Reading an antibody interface with fungal thioredoxin

A tryptophan sits just ahead of the active-site cysteines of fungal thioredoxin, offering a broad aromatic face to the antibody Fv examined here. All structures and binding effects that follow are computed, and none is measured.

Target sequence: MTVTAVTSAKQFHDILSSGKVAVFDFWATWCGPCRVISPIFEQLSEQVAGVEFYKIDVDEQTEISQEVGIRAMPTFLAFQNGAKLGEVVGANPAALESLIKAHA

Starting Fv: VH: QVQLVESGGGVVRPGRSLRLSCAASGFTFGDDMMNWVRQAPGKGLEWVAYIIDKKNRKYYRDSVKGRFTISRDDSKNTLYLQMNSLRTEDTAVYYCARLLLDDDDDDDDDYYTAVWGLGTTVTVSS VL: DIVMTQSPLSLSVTPGEPASISCRSSQSEDEGYVNENLDWYLQKPGHSPQLLIYLVSNRASGVPDRFSGSGSGTEYTLKISRVEAEDVGVYYCMQIEFGYVTFGQGTKLEIK

Modelled complex:
């Protein structure tokens, strides 16, 4: 499995409409805690099936970040059918793994 | 190992320009956050600008916007600060600094080692 | 803009005694992104700054274990359990943000 970059708001909304469980890593290159946890997110994408893995650069996708109300970095959001299933705020690997596995 | 060496400082009159260079060795740029940080005589550290990631996104403190330009040349492994319309308040030692580690790490022990140069002195006076 | 406020701005410490330096960020949930991208530096007299603590609480390589960092949100602390003569210098907290890096004003530590 790989983590797919979301590069447009249209792509984001198409994912939300897909019916699949999707987890999004909201990150930035200037975010030190993001640099620590993003590799763990990538590892989970290779280990856990049943969930699609995405990443969103908040500096490039300000429209998406504003729409979902990102206030902290990193933030991980899980969605299915446009509904938020859960979130992890901050670099918490155990919480991230739990969120992903709960919806796989 | 990893080293940053600044050059290009000097004494100039207000309104003139200088270009600072920072030669990097022991690593290549990439997703690194490369910074200029200055320190006026007897004062604290003051961030000036950073350039970050492979898209070379650039950010400046307000007091230098429009006058200073940060850039990097990956083929020469060199960071630059073009300083135009210099003012007396720009007088400082200018440090080149890597403040975040590259996420393409080859060695986990060096992952969060910040690197600073020795600085180059800029004096702006009439 | 984010302001990092250090306290105290000056310390005079008897060797062997503890020291504590605080750093408060003016950042709020309504201003940009909250993150704990907070580092501590020591600038010894005549030298470039050197990293002591990264990401709030992680000791940089080669830094003695008498240095520790803690905190969250808008308030952070650097502690030195037993001050030694080599600890003299100016201590800075630093926070990295979208489009901005902020240093505290510095805390000068002297032996006495």
């Amino acid at each position: 499995m790989t983590v797919t970059a979301v590069t447009s708001a249209k792509q984001f909304h198409d994912i939300l409409s897909s019916g699949k469980v999707a987890v999004f890593d909201f990150w930035a290159t200037w975010c030190g805690p993001c640099r620590v946890i993003s590799p763990i997110f990538e590892q989970l994408s290779e280990q856990v099936a049943g969930v699609e893995f995405y990443k969103i650069d908040v500096d490039e996708q300000t429209e998406i970040s504003q729409e979902v109300g990102i206030r902290a970095m990193p933030t991980f959001l899980a969605f299915q059918n446009g509904a938020k299933l859960g979130e992890v705020v901050g670099a918490n690997p155990a919480a991230l793994e739990s969120l992903i596995k709960a919806h796989a | 190992q990893v080293q940053l060496v600044e050059s290009g400082g000097g004494v100039v009159r207000p309104g003139r320009s200088l270009r600072l260079s920072c030669a990097a060795s022991g690593f290549t740029f990439g997703d690194d956050m490369m910074n200029w940080v200055r320190q006026a005589p007897g004062k604290g550290l003051e961030w000036v600008a950073y350039i970050i990631d492979k898209k070379n996104r650039k950010y400046y403190r307000d007091s230098v916007k429009g006058r200073f330009t940060i850039s990097r040349d990956d083929s020469k492994n060199t960071l630059y600060l073009q300083m135009n319309s210099l003012r007396t308040e720009d007088t400082a030692v200018y440090y080149c600094a890597r403040l975040l580690l590259d996420d393409d790490d080859d060695d986990d022990d060096d992952y969060y080692t910040a690197v600073w140069g020795l600085g180059t002195t800029v004096t702006v006076s009439s | 803009d984010i302001v990092m406020t250090q306290s105290p701005l000056s310390l005079s410490v008897t060797p062997g005694e503890p020291a504590s330096i605080s750093c408060r960020s003016s950042q709020s949930e309504d201003e940009g992104y909250v993150n704990e991208n907070l580092d501590w530096y020591l600038q010894k007299p005549g030298h470039s700054p050197q990293l002591l603590i990264y990401l709030v609480s992680n000791r940089a390589s080669g830094v003695p274990d008498r240095f520790s960092g803690s905190g969250s949100g808008t308030e952070y602390t650097l502690k030195i359990s037993r001050v030694e003569a080599e600890d003299v210098g100016v201590y800075y907290c630093m926070q990295i943000e979208f489009g901005y890096v902020t240093f505290g004003q510095g805390t000068k530590l002297e032996i006495k």

HC and LC mark the antibody's heavy and light chains, and residues without either label belong to thioredoxin. Numbering runs sequentially along each chain.

What does HC Ile52→His do in CDR-H2? Predicted affinity decreases sharply. The isoleucine rests against Thr29 and Trp30, and a polar ring probably fits that spot poorly. The mutant cannot be placed reliably on the target, so its own contacts are unknown.

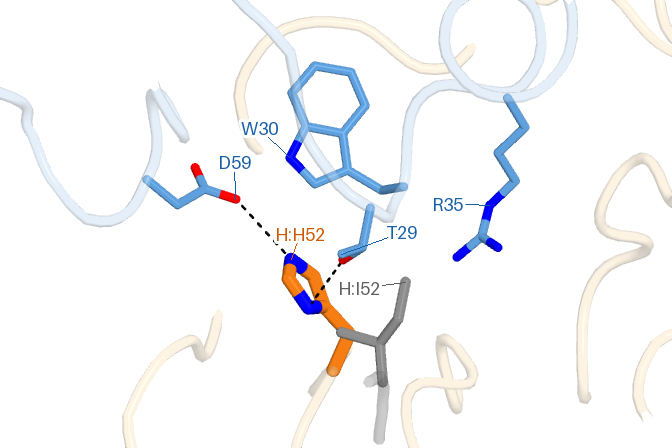
HC Ile52→His is shown with the old side chain in gray, the new one in orange, and target Thr29, Trp30, Arg35 and Asp59 in blue. Throughout, dashed lines are the polar contacts of just the one model drawn; the description keeps to bonds found in a majority of the models.

How does LC Glu29→Asn fare in CDR-L1? It ranks about level with the start, which remains the running best. Either side chain only grazes Arg71, so the charge seems to matter little. HC Arg57 also loses its salt bridge to Asp59, at no evident cost.

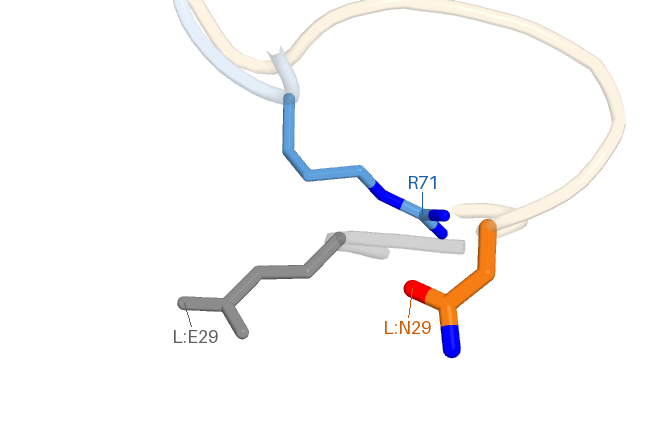
LC Glu29→Asn is shown beside target Arg71, with the old binder laid onto the new pose.

What comes of HC Leu101→Tyr/LC Asn37→Asp? The pair is predicted to strengthen binding and becomes the running best. In CDR-H3, the tyrosine only brushes Arg35, where the leucine's backbone made a hydrogen bond. In CDR-L1, the aspartate stays against Pro33 but hydrogen-bonds to the backbone of Gly32 instead of Trp30.

Elsewhere, HC Met33 meets Trp30, HC Arg57 meets Thr29, and Asp59 trades its contacts with HC Arg57 and LC Phe98 for a hydrogen bond to HC Tyr59. A carboxylate may suit the backbone amides where the helix begins at Gly32, but neither replacement can be credited alone.

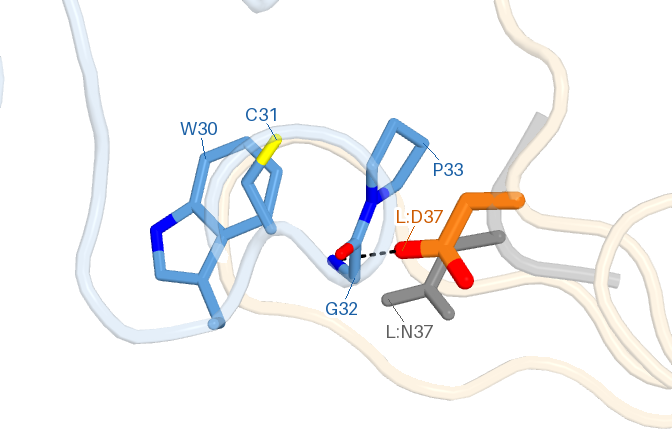
LC Asn37→Asp is shown with target Trp30, Cys31, Gly32 and Pro33.

What follows from LC Phe98→Arg in CDR-L3? Predicted affinity increases, and the replacement is carried forward. The phenylalanine had only glancing contact with Trp30 and Arg71. Arginine lies against Trp30 and forms a salt bridge with Asp59, while LC Tyr33 also settles onto Trp30. A long side chain with a positive tip plausibly serves the ring and the acid together.

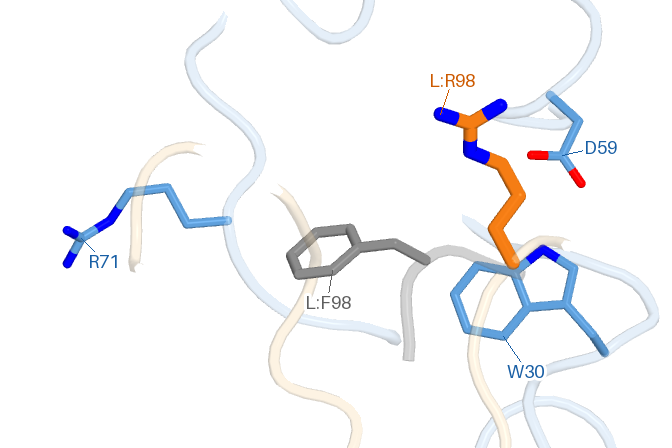
LC Phe98→Arg is shown with target Trp30, Asp59 and Arg71.

Does LC Asp30→Glu make a difference in CDR-L1? Predicted binding is essentially unchanged, so aspartate stays. It has no lasting target contact, and the longer glutamate just reaches Arg71, apparently too loosely to matter.

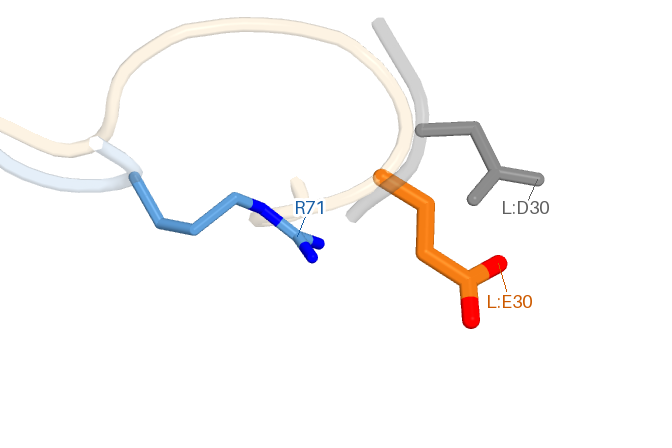
LC Asp30→Glu is shown near target Arg71.

What about LC Glu97→Gly in CDR-L3? This mutant ranks better and becomes the running best. Both residues only skim Trp30, so direct contacts do not explain the gain. LC Val34 now packs against Ala72, and removing the charge or freeing the backbone may help the neighboring loops settle.

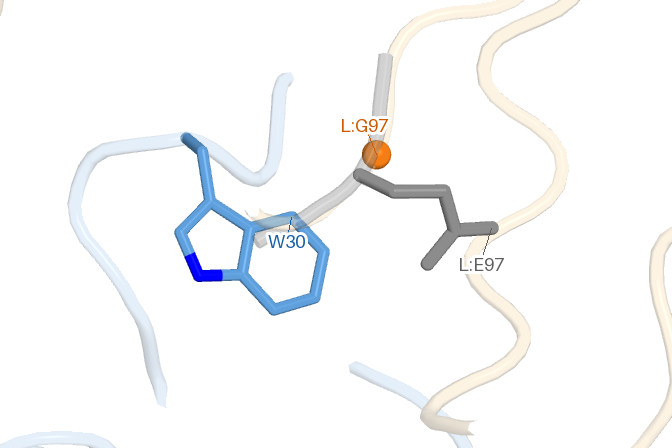
LC Glu97→Gly is shown near target Trp30.

How does HC Tyr101→Asp play out near Arg35? It is computed to be unfavorable. The tyrosine's light touch on Arg35 becomes a hydrogen bond from the aspartate's backbone, with no salt bridge, and HC Tyr111 leans on Arg35 too. Meanwhile Gly32 loses its hydrogen bond with LC Asp37 and its packing with LC Leu55, and LC Val34 leaves Ala72. These light-chain losses may outweigh the gains.

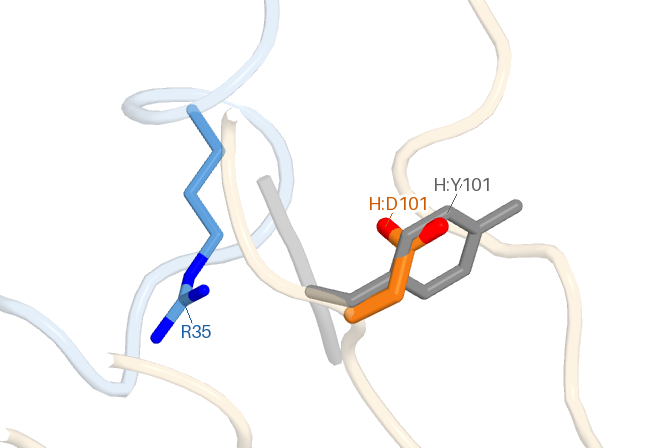
HC Tyr101→Asp is shown beside target Arg35.

Where does HC Arg57→Lys/LC Gly97→Glu land? It ranks far worse than the running best. In CDR-H2, lysine keeps the arginine's salt bridges to Asp57 and Glu60, while the restored glutamate, like glycine, hardly meets Trp30. HC Met33 gains contact with Trp30, but packing is lost between LC Val34 and Ala72 and between LC Arg98 and Asp59. Undoing the favorable glycine is a plausible cause, though this pair cannot separate the effects.

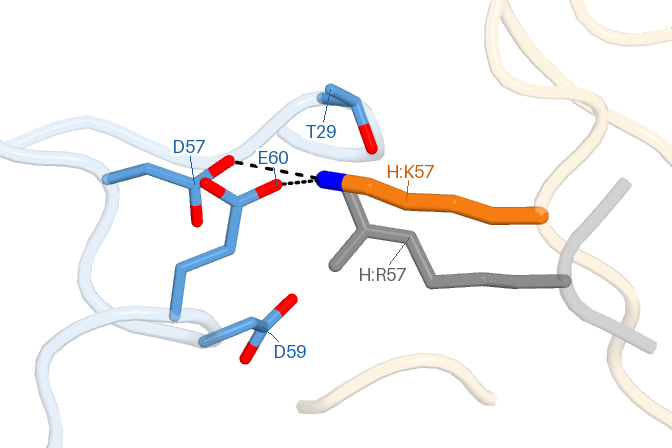
HC Arg57→Lys is shown with target Thr29, Asp57, Asp59 and Glu60.

What is the effect of HC Asp53→Asn in CDR-H2? Predicted affinity holds about steady, and the replacement is not kept. Aspartate packs against Thr29 and hydrogen-bonds to it, whereas asparagine makes no stable contact. Either that interaction is worth little, or new packing of HC Met33 on Trp30 compensates.

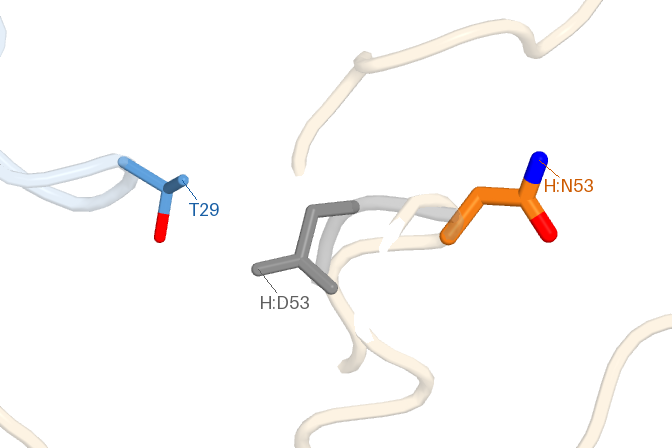
HC Asp53→Asn is shown beside target Thr29.

How does CDR-L3 respond to LC Ile96→Asn/LC Arg98→Ser? The combination is predicted to weaken binding. Asparagine hydrogen-bonds to the backbone of Trp30, a residue the isoleucine only grazed, and HC Met33 and HC Arg57 gain packing on Trp30 and Thr29, respectively. Serine, however, gives up the arginine's hold on Asp59 and most of its contact with Trp30. That loss is the likelier cause, although the asparagine may contribute.

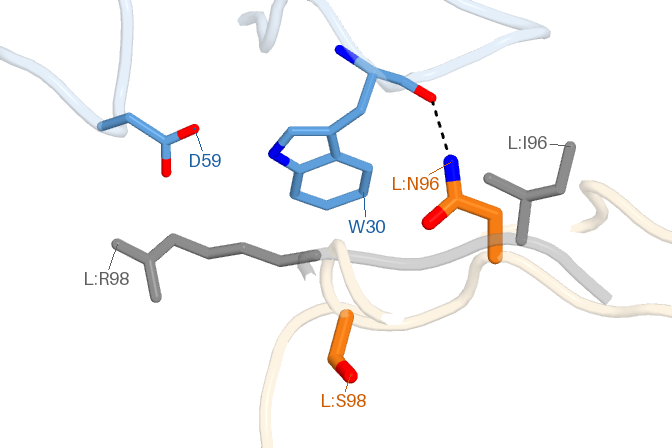
LC Ile96→Asn/LC Arg98→Ser is shown with target Trp30 and Asp59.

What happens with HC Tyr50→Leu/LC Asn35→Phe? Predicted affinity decreases greatly. In CDR-H2, leucine loses the tyrosine's faint contact with Trp30. In CDR-L1, phenylalanine lies against Trp30 and Pro33, where asparagine lay against Trp30 and Met73. HC Arg57 loses its salt bridges to Asp57 and Glu60, and LC Val34 slips off Ala72. Redistributing bulk around the tryptophan may shift the whole Fv, with either replacement or both responsible.

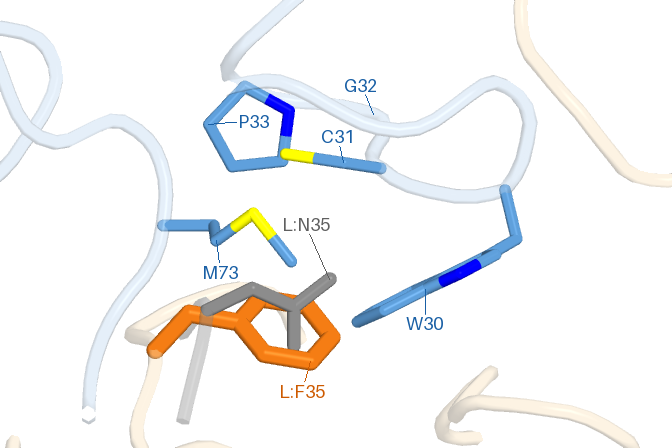
LC Asn35→Phe is shown with target Trp30, Cys31, Gly32, Pro33 and Met73.

How does LC Leu55→Phe compare in CDR-L2? It ranks about the same, so leucine stays. Both cover Gly32 and Pro33, and the ring also reaches Val36. The smaller hydrophobic side chain seems sufficient for this end of the helix.

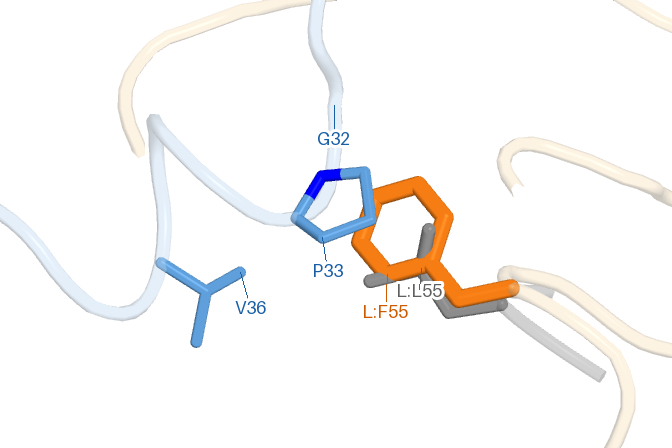
LC Leu55→Phe is shown with target Gly32, Pro33 and Val36.

What does HC Ile52→Asn bring? It is computed to be strongly unfavorable. The isoleucine's packing on Thr29 and Trp30 dwindles to a slight touch on Thr29. Polar links break between HC Asp31 and Arg35, HC Asp53 and Thr29, and HC Lys55 and Glu60. New contacts from HC Asp32 to Arg35, HC Met33 to Trp30 and HC Tyr101 to Gly32 do not make up for them. Together with histidine, this suggests the position needs a well-fitting nonpolar side chain.

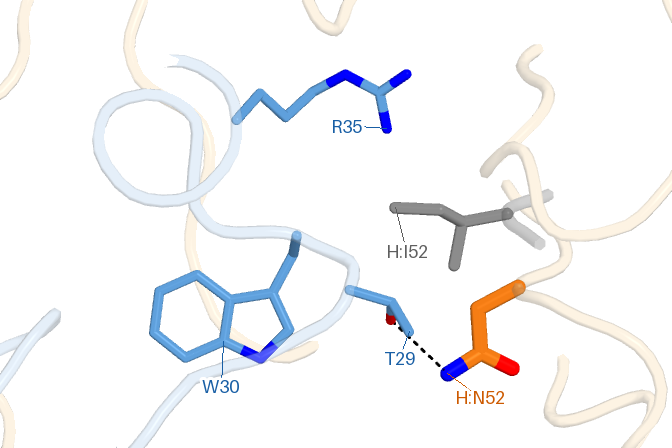
HC Ile52→Asn is shown with target Thr29, Trp30 and Arg35.

And what of the longer acid, HC Tyr101→Glu? The mutant ranks worse. As with aspartate, a backbone hydrogen bond replaces the tyrosine's marginal contact with Arg35, while LC Asp37 and LC Leu55 lose their hold on Gly32. The salt bridge from HC Arg57 to Glu60 goes too. Both acids appear to disturb the light chain's seating without pairing with the charge of Arg35.

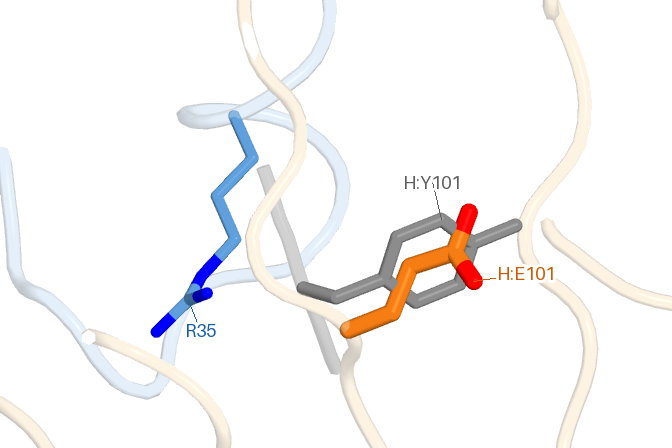
HC Tyr101→Glu is shown beside target Arg35.

What does HC Arg57→Lys do by itself? It is computed to be roughly neutral, and arginine is retained. Lysine keeps the salt bridge to Glu60 but drops the one to Asp57, so either positive residue seems to serve. The earlier pair's large decline therefore probably reflects LC Gly97→Glu, alone or in combination with the lysine.

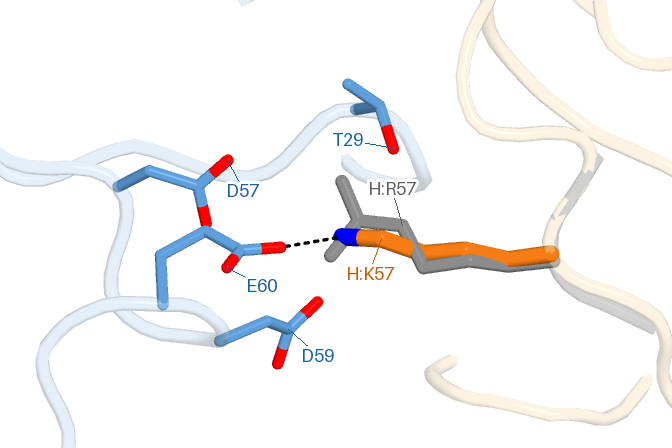
HC Arg57→Lys is shown with target Thr29, Asp57, Asp59 and Glu60.

The best design overall carries HC Leu101→Tyr/LC Asn37→Asp/LC Glu97→Gly/LC Phe98→Arg. It ranks far better than the start, and its interface is predicted with moderate confidence.

Final Fv: VH: QVQLVESGGGVVRPGRSLRLSCAASGFTFGDDMMNWVRQAPGKGLEWVAYIIDKKNRKYYRDSVKGRFTISRDDSKNTLYLQMNSLRTEDTAVYYCARLLYDDDDDDDDDYYTAVWGLGTTVTVSS VL: DIVMTQSPLSLSVTPGEPASISCRSSQSEDEGYVNEDLDWYLQKPGHSPQLLIYLVSNRASGVPDRFSGSGSGTEYTLKISRVEAEDVGVYYCMQIGRGYVTFGQGTKLEIK

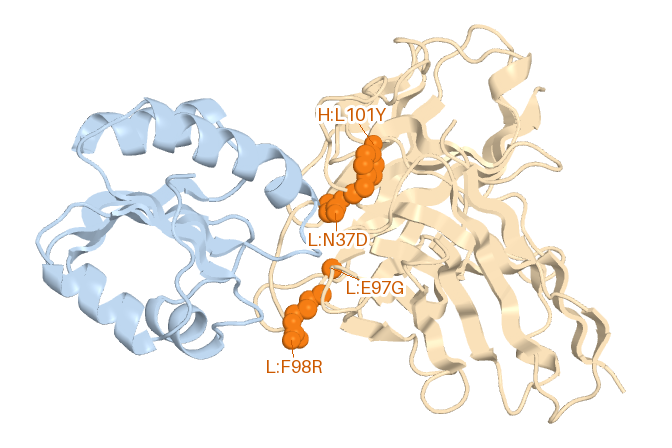
The whole final complex is shown with the target in pale blue, the binder in pale orange, and the side chains that differ from the start as orange spheres.

The predictions favor a binder that surrounds Trp30 and meets the nearby acids with positive charge. The clearest preferences are nonpolar isoleucine at HC 52, against Thr29 and Trp30, and arginine at LC 98, spanning Trp30 and Asp59, with glycine beside it at LC 97. HC Lys55 and a basic residue at HC 57 face the acids Glu60 and Asp57, while HC Tyr101 and LC Asp37 are favored as a pair.

The modelled interface also rests on HC Leu100 and LC Tyr33 against Trp30, backbone pairing of LC Val34 with Arg71 and Met73, and a hydrophobic residue at LC 55 over Gly32 and Pro33. The predictions argue against polar residues at HC 52, acids at HC 101, glutamate at LC 97, and the combinations LC Ile96→Asn/LC Arg98→Ser and HC Tyr50→Leu/LC Asn35→Phe.